Interviewer: A tyrosine stands out among the strands at this site on the target, a minor capsid protein from Cellulosimicrobium. The binder is a nanobody, numbered sequentially along its chain.

Target: MRAKQVGRAVAQQLAAAGVGTWNPDGVFTAGQTAITLKQVPPNPDRVISVTVYNVDEDPDPRSVTQAWSVQVRTRAPGIPDEVDELADDAHDALECHHTQWPEGVFVQRAHRHNFAPIGPDGNRRHERVDNYRIITAR

Starting nanobody: QVQLQESGGGLVQAGGSLRLSCAASGTIGRILYSGWYRQAPGKERELVAGIMNNGDTLYADSVKSRFTISRDNAKNTVYLQMNSLKPEDTAVYYCAADVASDDDSNYWGQGTQVTVSS

Predicted complex (target, then binder):
Amino acid sequence: MRAKQVGRAVAQQLAAAGVGTWNPDGVFTAGQTAITLKQVPPNPDRVISVTVYNVDEDPDPRSVTQAWSVQVRTRAPGIPDEVDELADDAHDALECHHTQWPEGVFVQRAHRHNFAPIGPDGNRRHERVDNYRIITAR
Amino acid sequence: QVQLQESGGGLVQAGGSLRLSCAASGTIGRILYSGWYRQAPGKERELVAGIMNNGDTLYADSVKSRFTISRDNAKNTVYLQMNSLKPEDTAVYYCAADVASDDDSNYWGQGTQVTVSS
């Protein structure tokens, strides 16, 4: 399985749970929560950006298990609680055991290991960084 | 077991520089992510800078262009170069690391004090 396939599966799982809008080819409106890969766009104000940054493979050639490291960066305007709620909505969509995700991706476990606020940007939008370990089969 | 030890903190005048180090020791698996965090009195701990295993970095807006995170994989050490320091950078600085194959995966150092005088 490849990193972009996993990134798309995360993005589509978030969209399927109603946390945001996944549109890899399109433009987002100001009222949407944009789900993006790797990039935190200047608009809209509400963003969930997904970065896949590592894979560990089982050295046993018969194993189909891969362990992925995924960072979910969220941004929201208003008070700091708003980005925390968005990040927790993303967590509720992703934290799982033995779950079928979109793109034919079967997730044995997805777990958030660490999270922290990263402070506001220059436009009074708050950001949060949440780090996941995602174990896939196949 | 992984142990993280911060060093390089201290007292510096505004406009000055410090370099923080975070050395990892013990039974180290593969370090997947390292981050520098800070906590000022009465404030929530916040992420300052992070470095992912693929070399990608991220920074809080308040420190962009002034701070640089880097990694020396041969030494299992992560650095934070802090330039143009301001009094609002005063905090206890912590390093943390996510390590492959650990149940809790996330380890923290004990912290190093950085104090920036005006």

How do they meet?

Designer: All the structures and outcomes here are model predictions, untested by experiment. That tyrosine is the target's Tyr53, and the binder's Tyr33 and Met52 rest against it. The binder's CDR1 loop reaches the target's Asn54 and Asp56, while its framework lies along the stretch from Ala116 to Gly122. This design is our first reference.

Interviewer: What happens with Asn106 to Trp, in the binder's CDR3?

Designer: The modelled interface improves. Asparagine touches only the target's Asn114, whereas tryptophan packs against His113, Asn114 and Asn131 and hydrogen-bonds to Asn114. Its broad ring, with a hydrogen-bond donor built in, plausibly suits this polar patch. Elsewhere, the binder's Met52 gains contact with the target's Thr51, and its Asp98 forms a hydrogen bond to the target's Tyr53. This mutant becomes the reference.

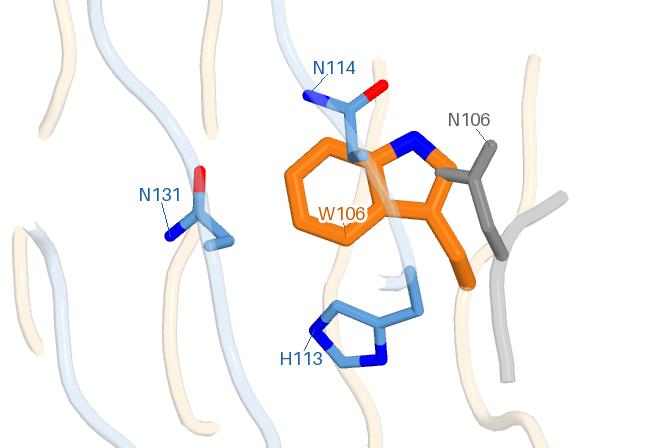
Asn106 to Trp, with the old side chain gray, the new one orange, and the target's His113, Asn114 and Asn131 blue. In every panel, a dashed line is a polar contact in that particular model; the text follows the consensus of the predictions, so the two can differ.

Interviewer: And Asp98 to Asn, also in CDR3?

Designer: That mutant is much less likely to bind, by the model. The nanobody adopts a different pose, with residue 98 against the target's Pro117 instead of bonded to Tyr53. The side chains are similar in size, so the negative charge may matter. We keep aspartate.

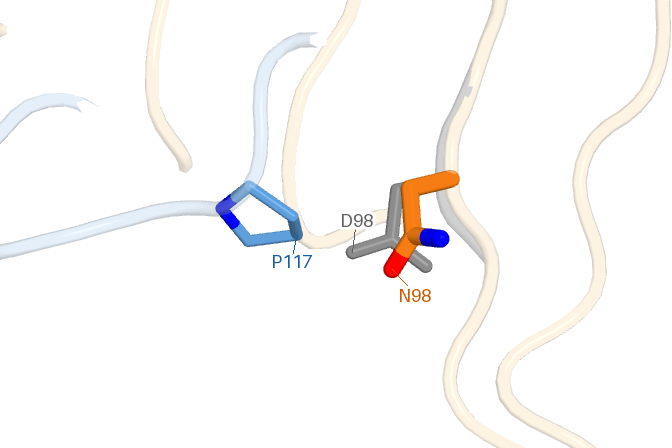
Asp98 to Asn near the target's Pro117, with the old binder laid onto the new pose.

Interviewer: What about Tyr33 to His, in CDR1?

Designer: It is expected to reduce affinity, so the reference stands. Histidine still packs against the target's Tyr53 and even adds a hydrogen bond to Gln71. The contacts don't explain the loss, but an extra hydrogen bond evidently guarantees nothing.

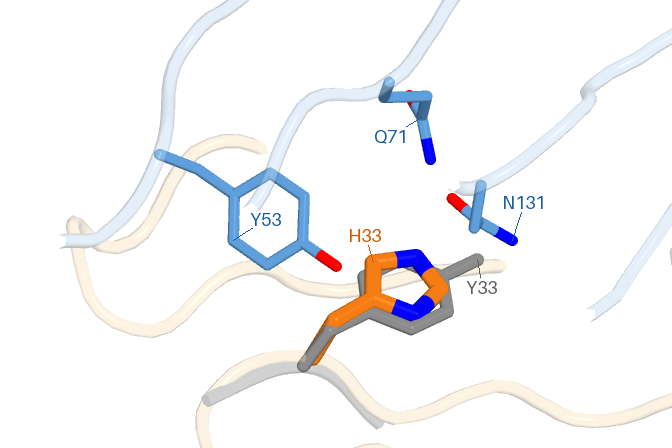
Tyr33 to His beside the target's Tyr53, Gln71 and Asn131.

Interviewer: How does Asp98 to Tyr fare?

Designer: The modelled interface deteriorates sharply. Where aspartate bonds to the target's Tyr53 in the reference, this mutant has no reliable placement at all. Losing the charge, adding bulk, or both could be responsible.

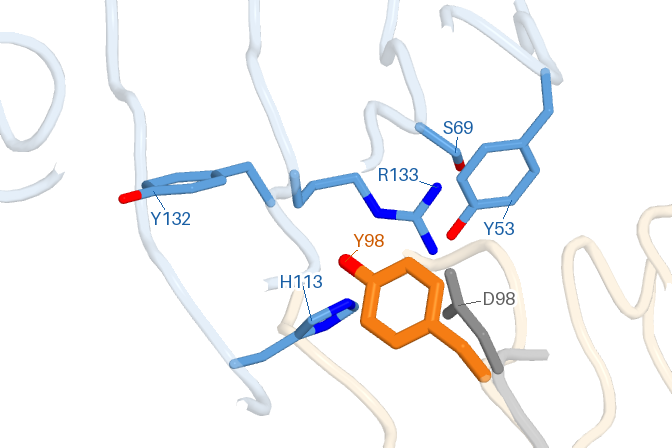
Asp98 to Tyr, laid onto the reference pose, with the target's Tyr53, Ser69, His113, Tyr132 and Arg133.

Interviewer: Suppose we change Tyr33 to Phe?

Designer: Expect a large drop in predicted affinity. Both rings pack against the target's Tyr53, so the contacts offer no explanation. Only the hydroxyl is missing, which suggests that a polar tip matters here, though I can't point to a partner for it.

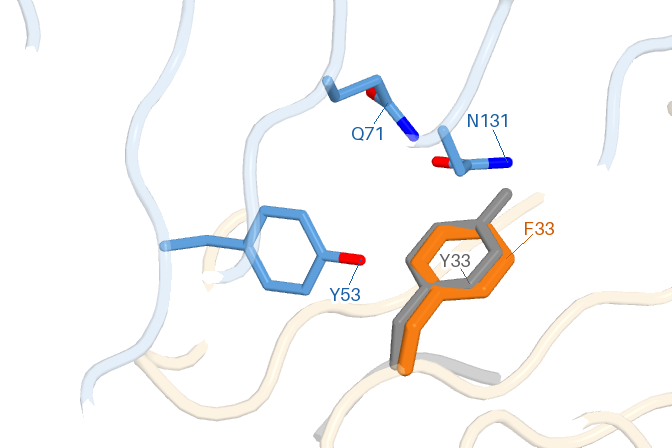
Tyr33 to Phe with the target's Tyr53, Gln71 and Asn131.

Interviewer: What does Met52 to Trp do in CDR2?

Designer: By the model, it makes binding far less likely. Methionine nestles against the target's Thr51, Tyr53 and Gln71, but with tryptophan no dependable pose emerges. The rigid double ring may be too large for that space. The reference is unchanged.

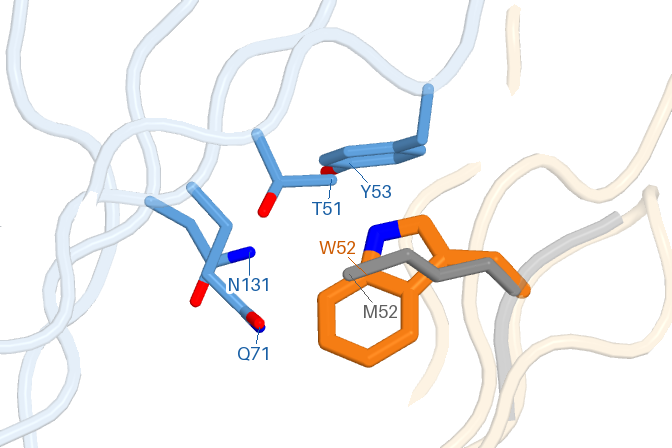
Met52 to Trp, laid onto the reference pose, with the target's Thr51, Tyr53, Gln71 and Asn131.

Interviewer: And Ser105 to Glu, in CDR3?

Designer: Predicted affinity stays about the same. Serine only grazes the target's His113, and glutamate finds no lasting partner, so its charge seems to add nothing. We retain serine.

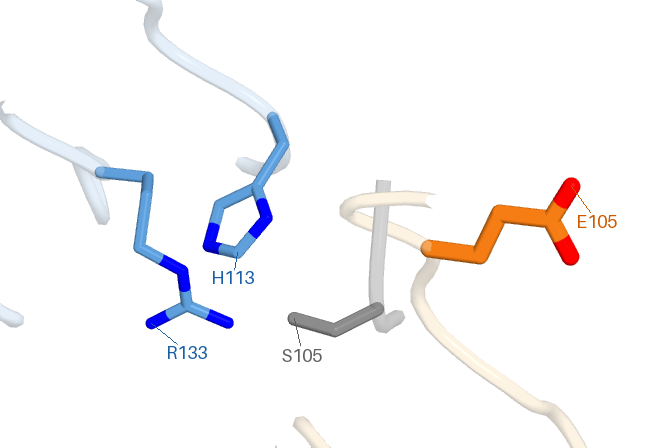
Ser105 to Glu near the target's His113 and Arg133.

Interviewer: What comes of Arg30 to Pro, in CDR1?

Designer: The modelled interface deteriorates, and arginine stays. It forms a salt bridge with the target's Asp56, while proline, short and uncharged, makes no persistent contact. Losing that charge pair is the likely cost, although proline also constrains a loop's backbone.

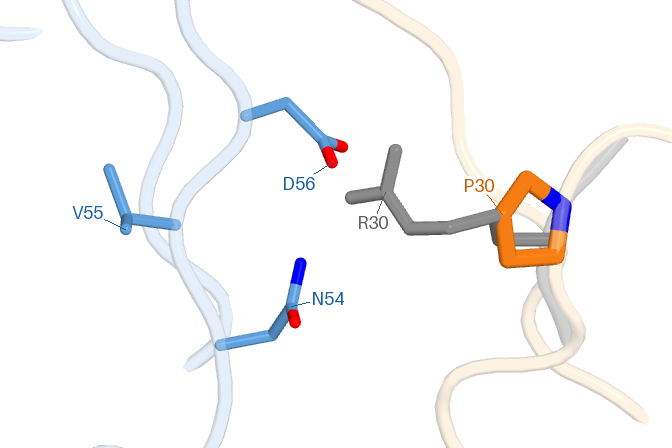
Arg30 to Pro beside the target's Asn54, Val55 and Asp56.

Interviewer: How about Asp98 to Trp?

Designer: This replacement is expected to reduce affinity greatly. A large neutral ring takes the place of the acid that bonds to the target's Tyr53, and the model cannot settle on a pose. Crowding is possible, but the result with asparagine argues against bulk being the whole story.

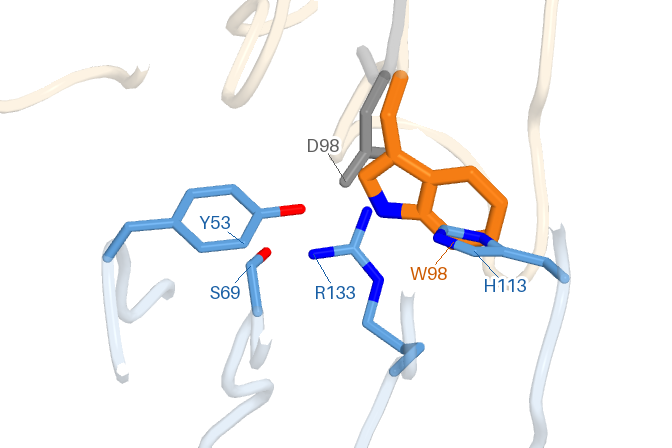
Asp98 to Trp, laid onto the reference pose, with the target's Tyr53, Ser69, His113 and Arg133.

Interviewer: And Tyr33 to Leu?

Designer: The mutant is less likely to bind, by the model. Leucine still touches the target's Tyr53, but the binder's Ala60 loses contact with the target's Ile118, and its Trp106 with Asn131. Perhaps tyrosine helps seat the wider interface. Leucine lacks the hydroxyl too, yet costs less than phenylalanine, so that group alone can't explain the pattern.

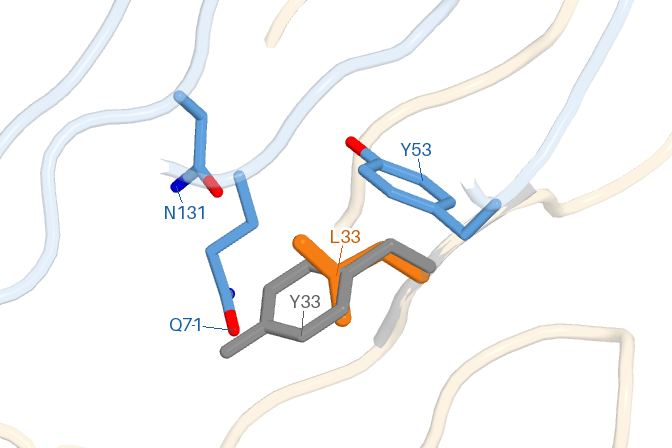
Tyr33 to Leu with the target's Tyr53, Gln71 and Asn131.

Interviewer: What is the outcome for Leu58 to Arg, in CDR2?

Designer: A severe deterioration of the modelled interface. Leucine only brushes the target's Gln71, Arg73, Ile118 and Val129, yet the arginine mutant has no trustworthy pose. A long, positive side chain may be unwelcome beside Arg73 and those hydrophobic residues. Leucine stays.

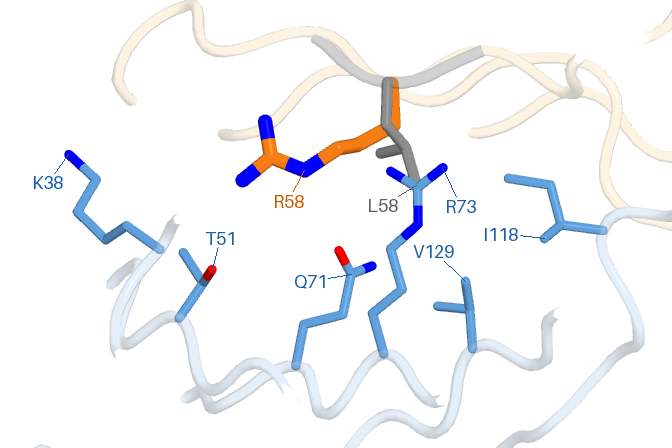
Leu58 to Arg, laid onto the reference pose, with the target's Lys38, Thr51, Gln71, Arg73, Ile118 and Val129.

Interviewer: What about Leu32 to Met, in CDR1?

Designer: The modelled interface holds roughly steady. Either side chain rests on the target's Asn54, and their similar size and hydrophobicity probably make them interchangeable. The reference keeps leucine.

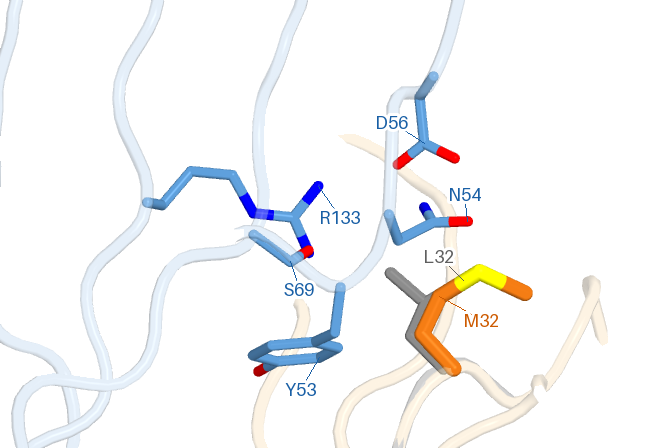
Leu32 to Met among the target's Tyr53, Asn54, Asp56, Ser69 and Arg133.

Interviewer: And the binder's Asn53 to Ser, in CDR2?

Designer: It is about as likely to bind as the reference, by the model, and isn't carried forward. Asparagine hydrogen-bonds to the target's Asn54, while serine bonds to the backbone of the target's Tyr53. The binder's Asp98 also loses its hydrogen bond to Tyr53, which suggests that aspartate's value goes beyond that bond.

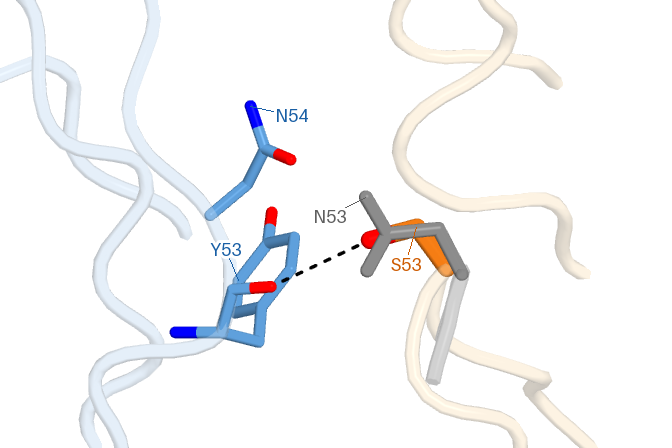
The binder's Asn53 to Ser beside the target's Tyr53 and Asn54.

Interviewer: How does Asp98 to Val turn out?

Designer: Predicted affinity falls steeply, and the reference stands. Valine's side chain cannot hydrogen-bond to the target's Tyr53, and no convincing pose appears. Every replacement here, small or large, removes the negative charge, making that the simplest inferred cause.

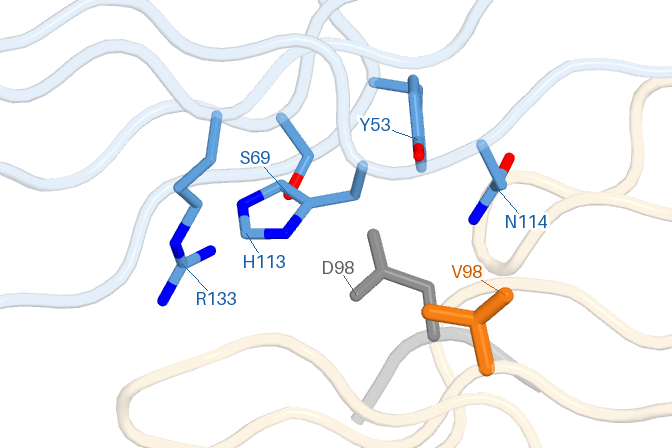
Asp98 to Val with the target's Tyr53, Ser69, His113, Asn114 and Arg133.

Interviewer: What happens with Met52 to Phe?

Designer: It is expected to enhance affinity, and becomes the reference. Phenylalanine meets the same target residues as methionine: Thr51, Tyr53 and Gln71. A single flat ring may fill that space more snugly without tryptophan's bulk. The binder's Leu32 and Asp98 now also pack against the target's Tyr53, and the binder's Asn53 trades its hydrogen bond to the target's Asn54 for one to the backbone of Tyr53.

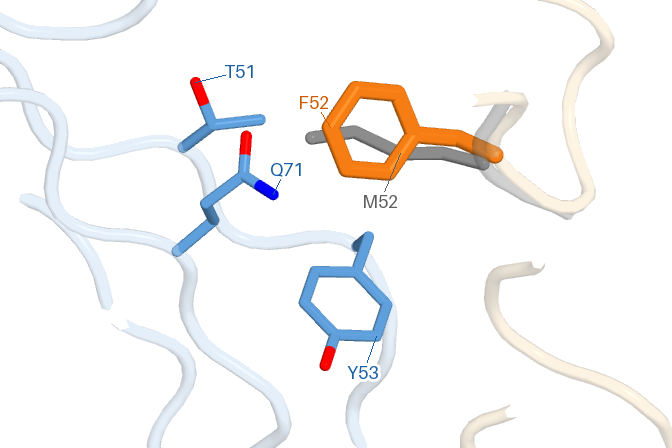
Met52 to Phe against the target's Thr51, Tyr53 and Gln71.

Interviewer: Which design is best overall?

Designer: The one combining Asn106 to Trp with Met52 to Phe. By the model, it is far more likely to bind than the starting nanobody, and its interface is confidently predicted.

Final nanobody: QVQLQESGGGLVQAGGSLRLSCAASGTIGRILYSGWYRQAPGKERELVAGIFNNGDTLYADSVKSRFTISRDNAKNTVYLQMNSLKPEDTAVYYCAADVASDDDSWYWGQGTQVTVSS

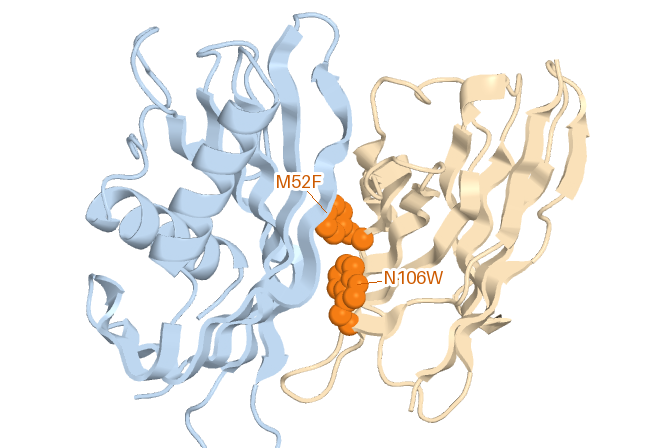
The final complex, with the target pale blue, the binder pale orange, and the side chains that differ from the start as orange spheres.

Interviewer: So what does this target want from a binder?

Designer: The predictions favor surrounding the target's Tyr53 with tyrosine at binder position 33, phenylalanine at 52 and aspartate at 98. They also favor tryptophan at 106, covering the target's His113, Asn114 and Asn131, and arginine at 30, paired with the target's Asp56.

Untested positions contribute contacts too. The binder's Leu47 makes a backbone hydrogen bond with the target's Pro117 and packs against Ile118 and Val129, while the binder's Asp56 forms a salt bridge with the target's Lys38.

Binder positions 32, 53 and 105 tolerate the replacements tried, without predicted gain. The predictions argue against removing the charge at 98 or 30, replacing the tyrosine at 33, oversizing 52 with tryptophan, or putting arginine at 58.